Researcher: The target is a DUF2533 domain-containing protein from Fictibacillus.

Target sequence: MDVHYQISKHSDKQHKIVNEFLFWDQERERYIAEAVDAVQNGKEFSVEQINEVTERINKLAALNGITPSRKHVTEEMVLEHAKKR

Starting minibinder: SIKKEIKKLIKIAKKKEGDQNYKFLYNVLMVLLYFVETGDKNAKKFLKLFLRILEFSPIDYEYSDDKIYKKLVKEAKKLIKEALQ

Backbone model:
């Protein structure tokens, strides 16, 4: 059964799934920004909170076809990302 | 035409739907085609949410080595914006 048919017929369920993703994706963005800011200010940083949210996002994505997965974030990715800001 | 462009992207995403992000994008494009064909209000509502999701996390976009996926996202966003005008 095509997912667009499911969206037209079961919109409340699918809407809850997408909004749950958006909430966690925004939380992940906040933790990434905090880590980048710590790097830019010469402070210690962690990717642990970022990846706890990444795992939650990916568990959600495995259960549906209407939200994406996100990458595991390494310390090197944060360091390189902070250089570009 | 916009339908023809959407169908081209659907074919590309379908070939790789074993990957969760391609499955997500395939389903986004199927909802887009359905909206263009029918004007379905639920489909329109979800396209607005999908557009927010397709505003890739800068870190995920930067560290993605999948040029095909990155191009599909760019084109899908363009077509969604056109359809929602």
């Amino acid at each position: 059964m095509d997912v667009h048919y499911q969206i037209s017929k079961h919109s409340d369920k699918q809407h809850k799934i997408v909004n749950e993703f958006l909430f966690w994706d925004q939380e992940r963005e906040r933790y990434i920004a905090e880590a980048v800011d710590a790097v830019q200010n010469g402070k210690e940083f962690s990717v642990e909170q970022i990846n706890e949210v990444t795992e939650r996002i990916n568990k959600l994505a495995a259960l549906n076809g209407i939200t994406p997965s996100r990458k595991h974030v390494t310390e090197e990715m944060v360091l390189e990302h902070a250089k570009k800001r | 035409s916009i339908k023809k462009e959407i169908k081209k992207l659907i074919k590309i995403a379908k070939k790789k739907e074993g990957d969760q992000n391609y499955k997500f994008l395939y389903n986004v494009l199927m909802v887009l085609l359905y909206f263009v064909e029918t004007g379905d209000k639920n489909a329109k509502k979800f396209l607005k949410l999908f557009l927010r999701i397709l505003e890739f996390s800068p870190i995920d976009y930067e560290y993605s080595d999948d040029k095909i996926y990155k191009k599909l996202v760019k084109e899908a966003k363009k077509l969604i914006k056109e359809a929602l005008q």

Modeller: Every structure here, and every verdict on whether binding rises, falls or holds, is computed rather than measured.

Researcher: The first candidate changes the binder with F24M, L49F and F50L. Phe24, in helix 2, rests on the target's Ile66–Pro68 loop. In helix 3, Leu49 touches target Val18 and Phe50 touches target Ile66. How is predicted binding affected?

Modeller: Positively, and this becomes the parent sequence. Met24 keeps the loop contacts, Phe49 adds target His15, and Leu50 only grazes Val18 and Ile66, while binder Phe46 now reaches Ile66. Flexible methionine may fit the loop better, but the three changes share the credit.

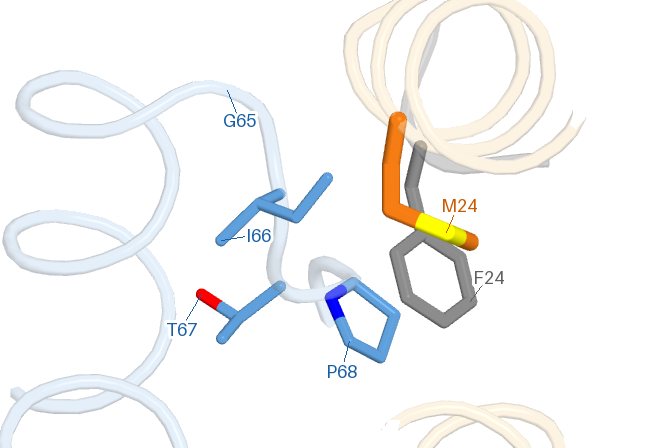
F24M against target Gly65 to Pro68, with the old side chain gray, the new one orange and target residues blue. In every panel, a dashed line is a polar contact in that particular model; the text counts only contacts that most of the models share.

Researcher: In helix 4, Ile59 nestles against target Ile32, Met77 and His81, and Tyr63 against Met77 and Glu80. Classify the predicted effect of I59N with Y63W.

Modeller: Greatly decreased binding. Asn59 hydrogen-bonds to target Glu29 and His81 but leaves Met77, while Trp63 reaches Ile32, Val73 and Met77. A polar amide may suit that largely greasy patch poorly, though tryptophan's bulk could also hurt.

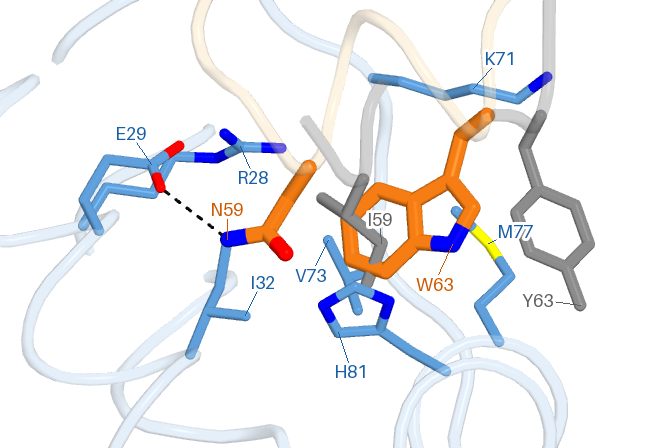
I59N and Y63W near target Glu29, Ile32, Val73, Met77 and His81.

Researcher: Do K23Y, M24Y and E55A cost us anything? Lys23 skims target Gly65, Met24 covers the Ile66–Pro68 loop, and Glu55, in a binder loop, makes a backbone hydrogen bond to target Arg70.

Modeller: Yes, predicted binding drops. Tyr23 settles against Gly65, Tyr24 touches the same loop residues, and Ala55 keeps the backbone bond. Binder Ile53 loses target Val18, but the contacts offer no clear cause.

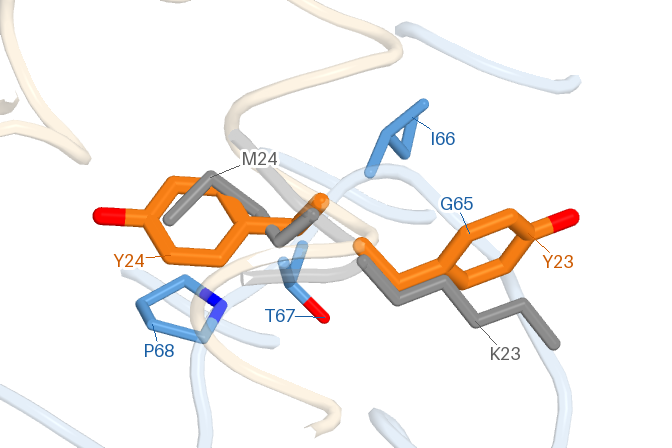
K23Y and M24Y beside target Gly65 to Pro68.

Researcher: Phe49 lies against target His15 and Val18, and Ser64, in a binder loop, brushes target Lys71. Is F49S with S64K likely to gain or lose affinity?

Modeller: Likely to lose it. Lys64 gains a backbone bond to Lys71, but Ser49 reaches only Val18, and binder Phe46 also loses His15. Serine may be too short to cover this part of the target helix.

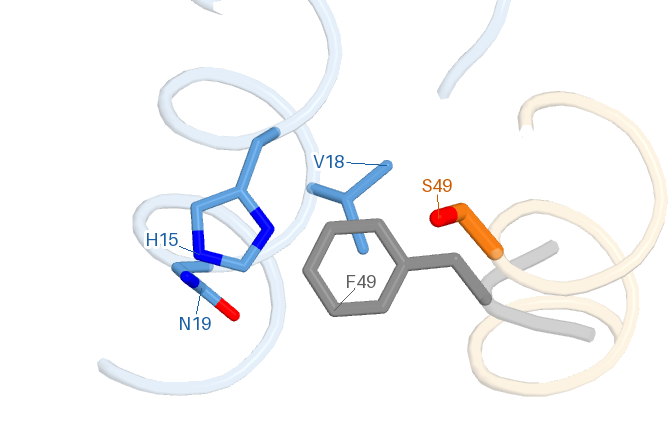
F49S facing target His15, Val18 and Asn19.

Researcher: Tyr34, in helix 2, has no lasting target contact here. Leu50 grazes target Val18 and Ile66, and Ser64 grazes Lys71. Good or bad for binding: Y34F, L50I and S64P?

Modeller: Very bad, by prediction. Phe34 meets target His4, Ile50 skims only Ile66, and Pro64 stays marginal. Binder Phe46 loses target His15. Isoleucine's branching or proline's rigid backbone could be shifting the fit.

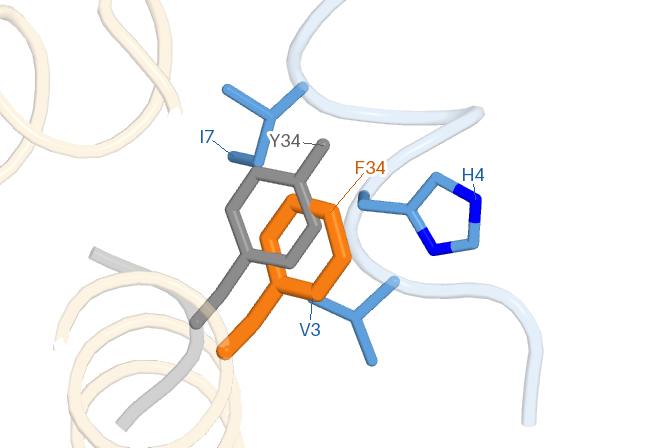
Y34F near target Val3, His4 and Ile7.

Researcher: How is binding affected by N27Q, A43G and E55A? Asn27, in helix 2, hydrogen-bonds to the backbone of target Gly65. Ala43, in helix 3, has no regular contact, and Glu55 has its backbone bond to target Arg70.

Modeller: Negatively, in the prediction. Gln27 touches Gly65 and Ile66 without the hydrogen bond, perhaps being too long to align its amide. Ala55 keeps its bond. Gly43 makes no contact, though glycine can loosen a helix.

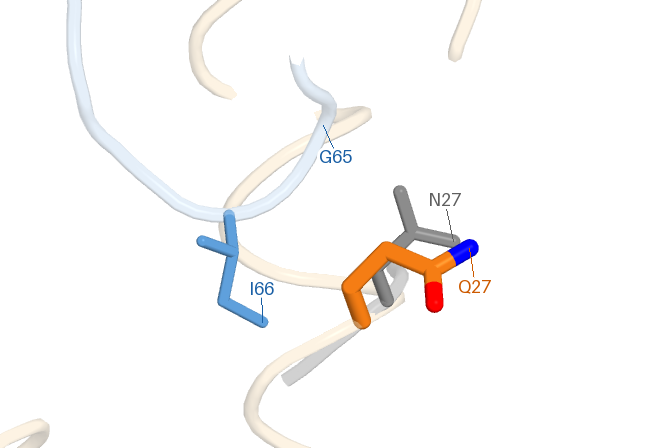
N27Q beside target Gly65 and Ile66.

Researcher: Classify E55Y with S64W. These replace the loop residues that bond through the backbone to target Arg70 and brush Lys71, respectively.

Modeller: Predicted binding is sharply decreased. Tyr55 retains the bond and Trp64 leans on Lys71, but binder Ser57 loses its hydrogen bond to target Arg28 and its contact with Arg70. The large rings may displace the neighbouring loop segment.

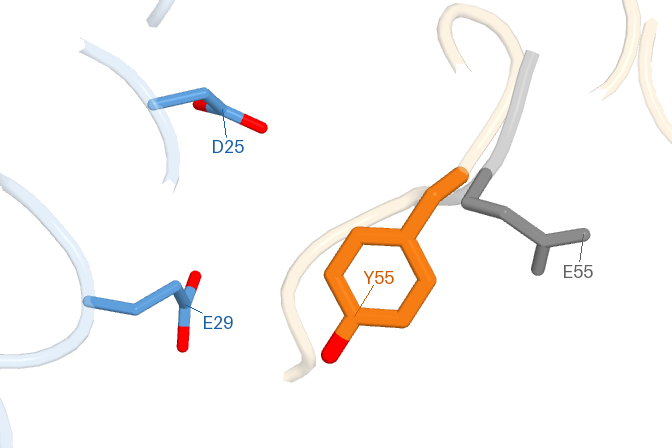
E55Y with target Asp25 and Glu29.

Researcher: Do M24T, F46L and L50T cost any binding? Met24 covers the target loop, Leu50 grazes Val18 and Ile66, and Phe46, in helix 3, spans target Gln14, His15, Val18 and Ile66.

Modeller: Yes, the predicted loss is large. Thr24 bonds to the backbone of target Thr67 but leaves Pro68, Leu46 keeps only Gln14, and Thr50 loses steady contact. Together, the smaller side chains probably bury too little hydrophobic surface.

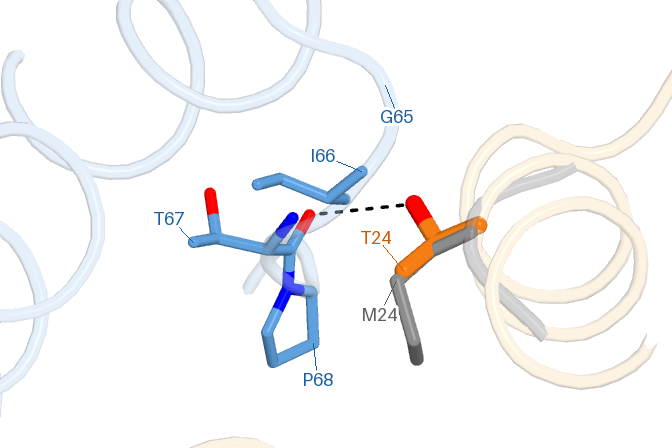
M24T against target Gly65 to Pro68.

Researcher: Assess Y34N, F49L and L50H for affinity. Tyr34 has no stable contact, Phe49 touches target His15 and Val18, and Leu50 lies lightly against Val18 and Ile66.

Modeller: Likely to lose affinity. Asn34 makes no contact, Leu49 keeps both partners, and His50 bonds to the Ile66 backbone. Binder Val31 loses target Ile7, and Phe46 loses His15. Polar histidine may sit poorly in these hydrophobic surroundings.

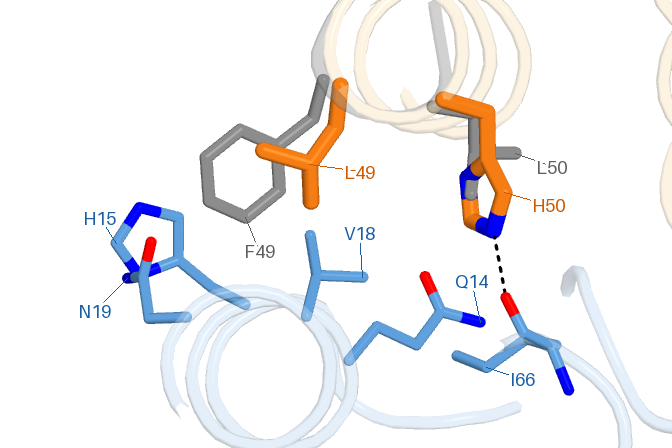
F49L and L50H near target Gln14, His15, Val18, Asn19 and Ile66.

Researcher: Good or bad: M24V with A43L? Met24 spans target Ile66 to Pro68, while Ala43 has no steady partner.

Modeller: Bad for predicted binding. Leu43 picks up target Ser8, but Val24 falls short of Pro68 and binder Phe46 loses Ile66. As with threonine, a short branched side chain seems to cover the loop incompletely.

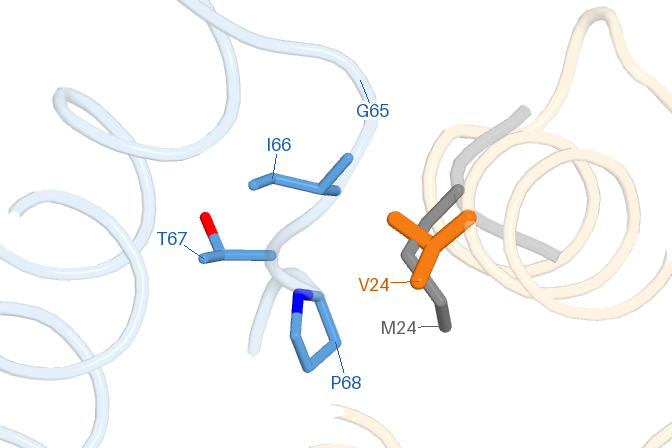
M24V beside target Gly65 to Pro68.

Researcher: In helix 4, Glu62 hydrogen-bonds to target His81, and Tyr63 touches Met77 and Glu80. How is binding affected by E62D with Y63M?

Modeller: It isn't, really, in the prediction. The shorter Asp62 only brushes target His81 and Lys84, and Met63 keeps tyrosine's partners. Neither that hydrogen bond nor the ring appears essential. The parent sequence stays.

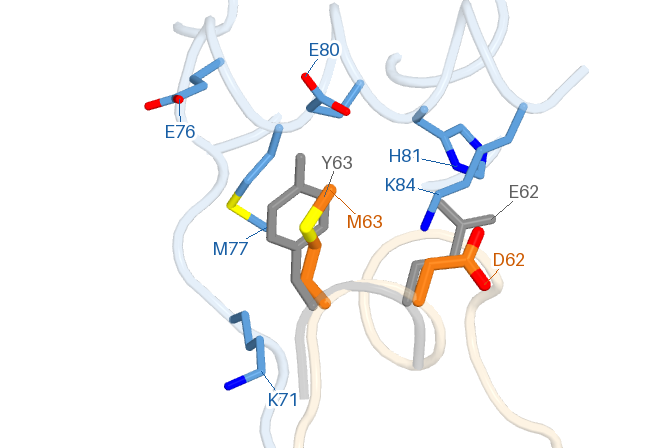
E62D and Y63M near target Met77, Glu80, His81 and Lys84.

Researcher: Classify F49K with Y63N. Phe49 sits against target His15 and Val18, and Tyr63 against Met77 and Glu80.

Modeller: Predicted binding is increased, making this the parent sequence. Lys49 keeps both contacts and hydrogen-bonds to target His15 and Asn19. Its long carbon chain can cover valine while its amine reaches polar neighbours. Asn63 keeps only Met77, and binder Glu62 gains contact with target Lys84. Either change could contribute.

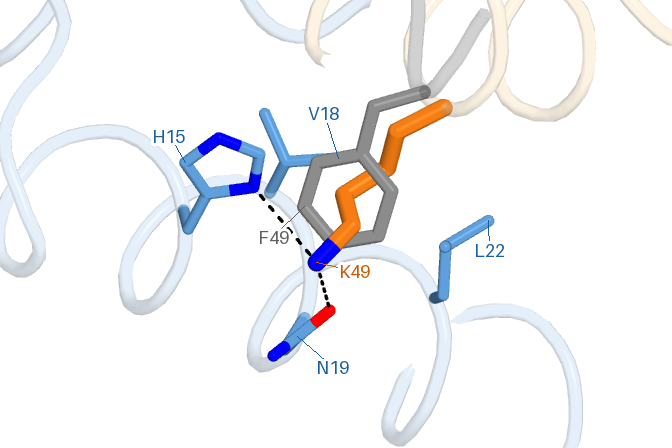
F49K facing target His15, Val18, Asn19 and Leu22.

Researcher: Do M24K and E62R cost us anything? Met24 covers the target loop, and Glu62 now both hydrogen-bonds to target His81 and forms a salt bridge with Lys84.

Modeller: Yes, a great deal of predicted binding. Lys24 bonds to the backbones of target Ala61, Asn64 and Thr67 but abandons Pro68. Arg62 puts positive charge beside Lys84. Repulsion there and the cost of burying lysine could both outweigh the new bonds.

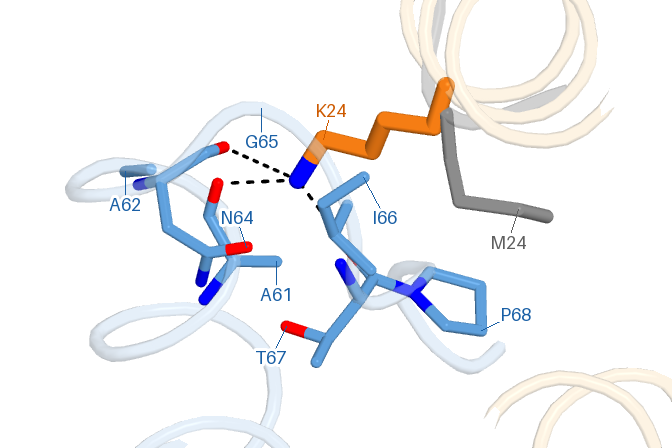
M24K among target Ala61, Asn64 and Gly65 to Pro68.

Researcher: Assess S57G with S64R. Ser57, in the loop before helix 4, hydrogen-bonds to target Arg28 and Glu29 and touches Arg70. Ser64 skims target Lys71.

Modeller: Likely to lose affinity. Gly57 has no hydroxyl for those bonds, Arg64 finds no steady partner, and binder Asp60 loses its backbone bond to Lys71. Serine at 57 probably helps anchor this polar region.

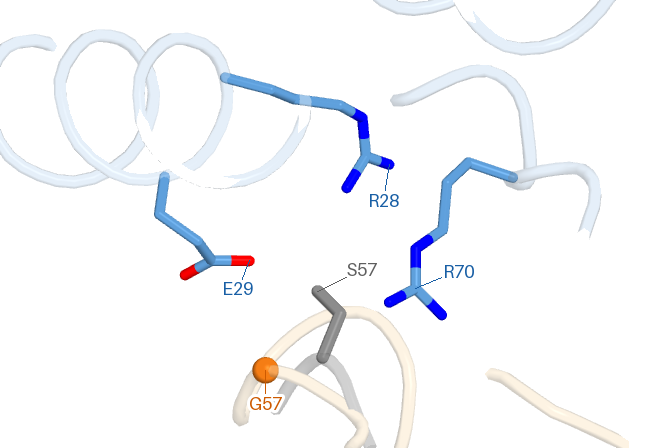
S57G near target Arg28, Glu29 and Arg70.

Researcher: Good or bad: P58A with E75K? Pro58, in helix 4, just reaches target Glu29 and His81. Glu75, in helix 5, has no sustained contact.

Modeller: Neither, by prediction, so the parent sequence stays. Ala58 grazes His81 and Lys75 remains out of contact. Both positions seem peripheral.

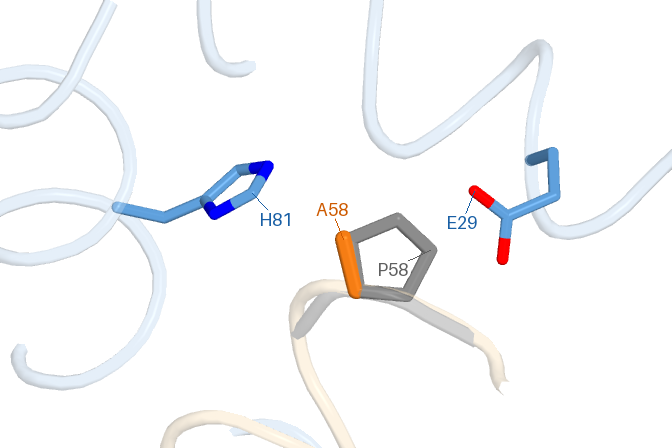
P58A near target Glu29 and His81.

Researcher: How is binding affected by N21M with Y34W? Binder Asn21, in helix 2, touches target Pro68 and hydrogen-bonds to Ser69. Tyr34 now touches target His4.

Modeller: Hardly at all, as modelled, and neither is kept. Met21 contacts Pro68 and Ser69 without hydrogen bonds, and Trp34 moves to target Tyr5. Binder Gln20 gains bonds to Thr67 and Ser69, which may compensate.

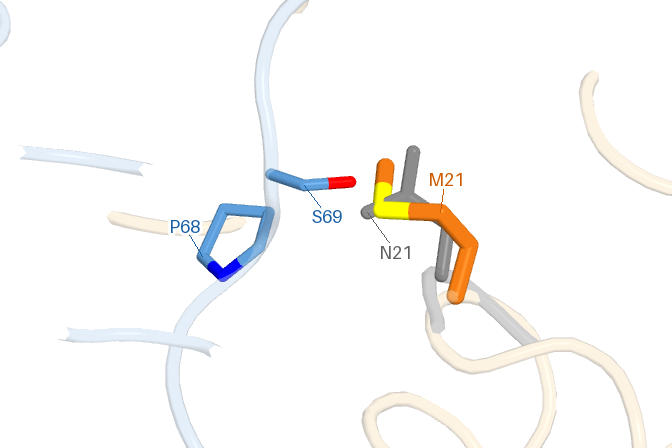
N21M beside target Pro68 and Ser69.

Researcher: Classify Y34F with R52E. Tyr34 rests on target His4, and Arg52, in helix 3, on target Leu22.

Modeller: Essentially unchanged in predicted binding, so the parent sequence stands. Both contacts persist, although binder Lys49 loses its bond to target His15. Leu22 probably meets the carbon stem of either side chain, making charge secondary.

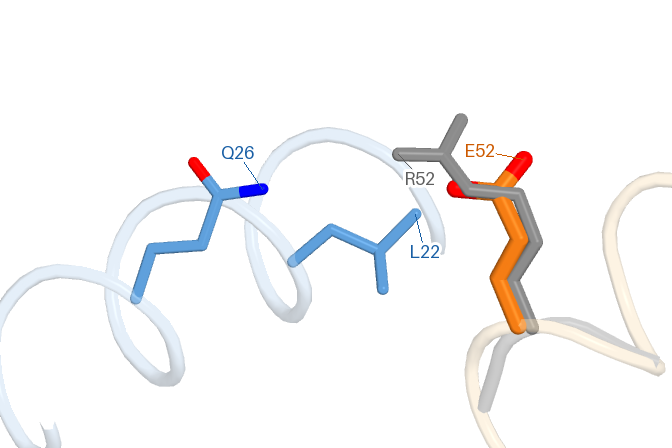
R52E near target Leu22 and Gln26.

Researcher: Does M24F with P58A cost any binding? Met24 covers target Ile66 to Pro68, and Pro58 grazes Glu29 and His81.

Modeller: Yes, predicted binding falls steeply. Ala58 still brushes His81, but Phe24 misses Ile66, as does binder Phe46, and binder Asn21 loses Pro68. Since P58A was tolerated earlier, phenylalanine is the likely cause, its rigid ring perhaps propping the target loop away.

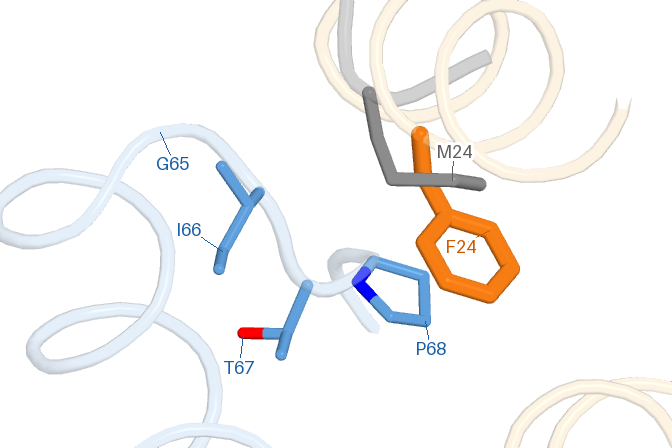
M24F against target Gly65 to Pro68.

Researcher: Assess M24H, F46D and I53V. Met24 covers the target loop, and Phe46 spans target Ile7, Gln14, His15, Val18 and Ile66. Ile53, in helix 3, meets target Phe21, Leu22 and Pro68.

Modeller: Likely to lose affinity. His24 keeps the loop contacts and adds a bond to the Ile66 backbone, and Val53 keeps its partners. Asp46 only skims target Ser11, Gln14 and His15. Losing the ring's hydrophobic contacts is a plausible cause, though it isn't isolated.

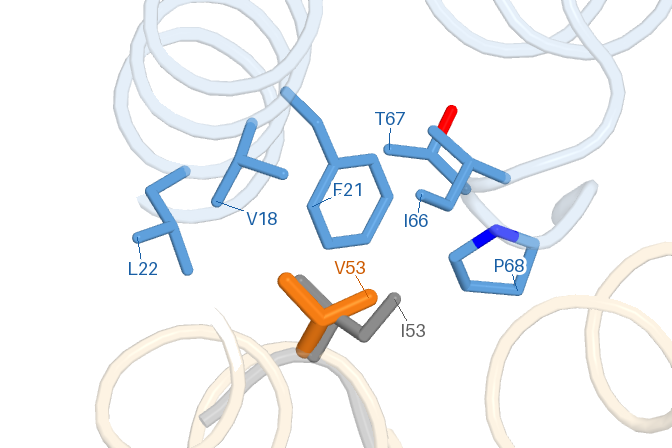
I53V near target Phe21, Leu22 and Pro68.

Researcher: Which design is best overall?

Modeller: The parent sequence carrying F24M, L49K, F50L and Y63N, predicted to bind far better than the start, with a confidently modelled interface.

Final sequence: SIKKEIKKLIKIAKKKEGDQNYKMLYNVLMVLLYFVETGDKNAKKFLKKLLRILEFSPIDYENSDDKIYKKLVKEAKKLIKEALQ

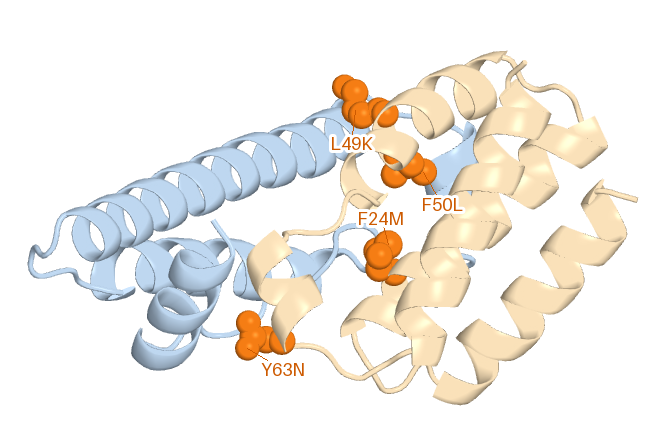
The final complex, with the target pale blue, the binder pale orange and side chains that differ from the start as orange spheres.

Researcher: What does this target want from a binder?

Modeller: The predictions favor close hydrophobic packing bordered by hydrogen bonds, although changes came in groups, so individual preferences are inferred. Flexible Met24 suits the target's Ile66–Pro68 loop. Aromatic Phe46 bridges target Ile7, Val18 and Ile66, with Leu50 alongside. Ile53 covers target Phe21 and Leu22, and Ile59 fills the patch around Ile32 and Met77.

At the polar edges, they favor Asn27 for the target's Gly65 backbone, long Lys49 for His15 and Asn19, Ser57 and Asp60 for Arg28, and an acid at binder position 62 facing Lys84. Binder positions 21, 34, 52, 58 and 75 appear more forgiving.

They disfavor rings, short branched residues or lysine at binder position 24, shrinking 46, polar residues at 50 or 59, positive charge at 62, and replacing Glu55 or Ser64. Extra hydrogen bonds rarely rescue predicted binding when hydrophobic contacts are lost.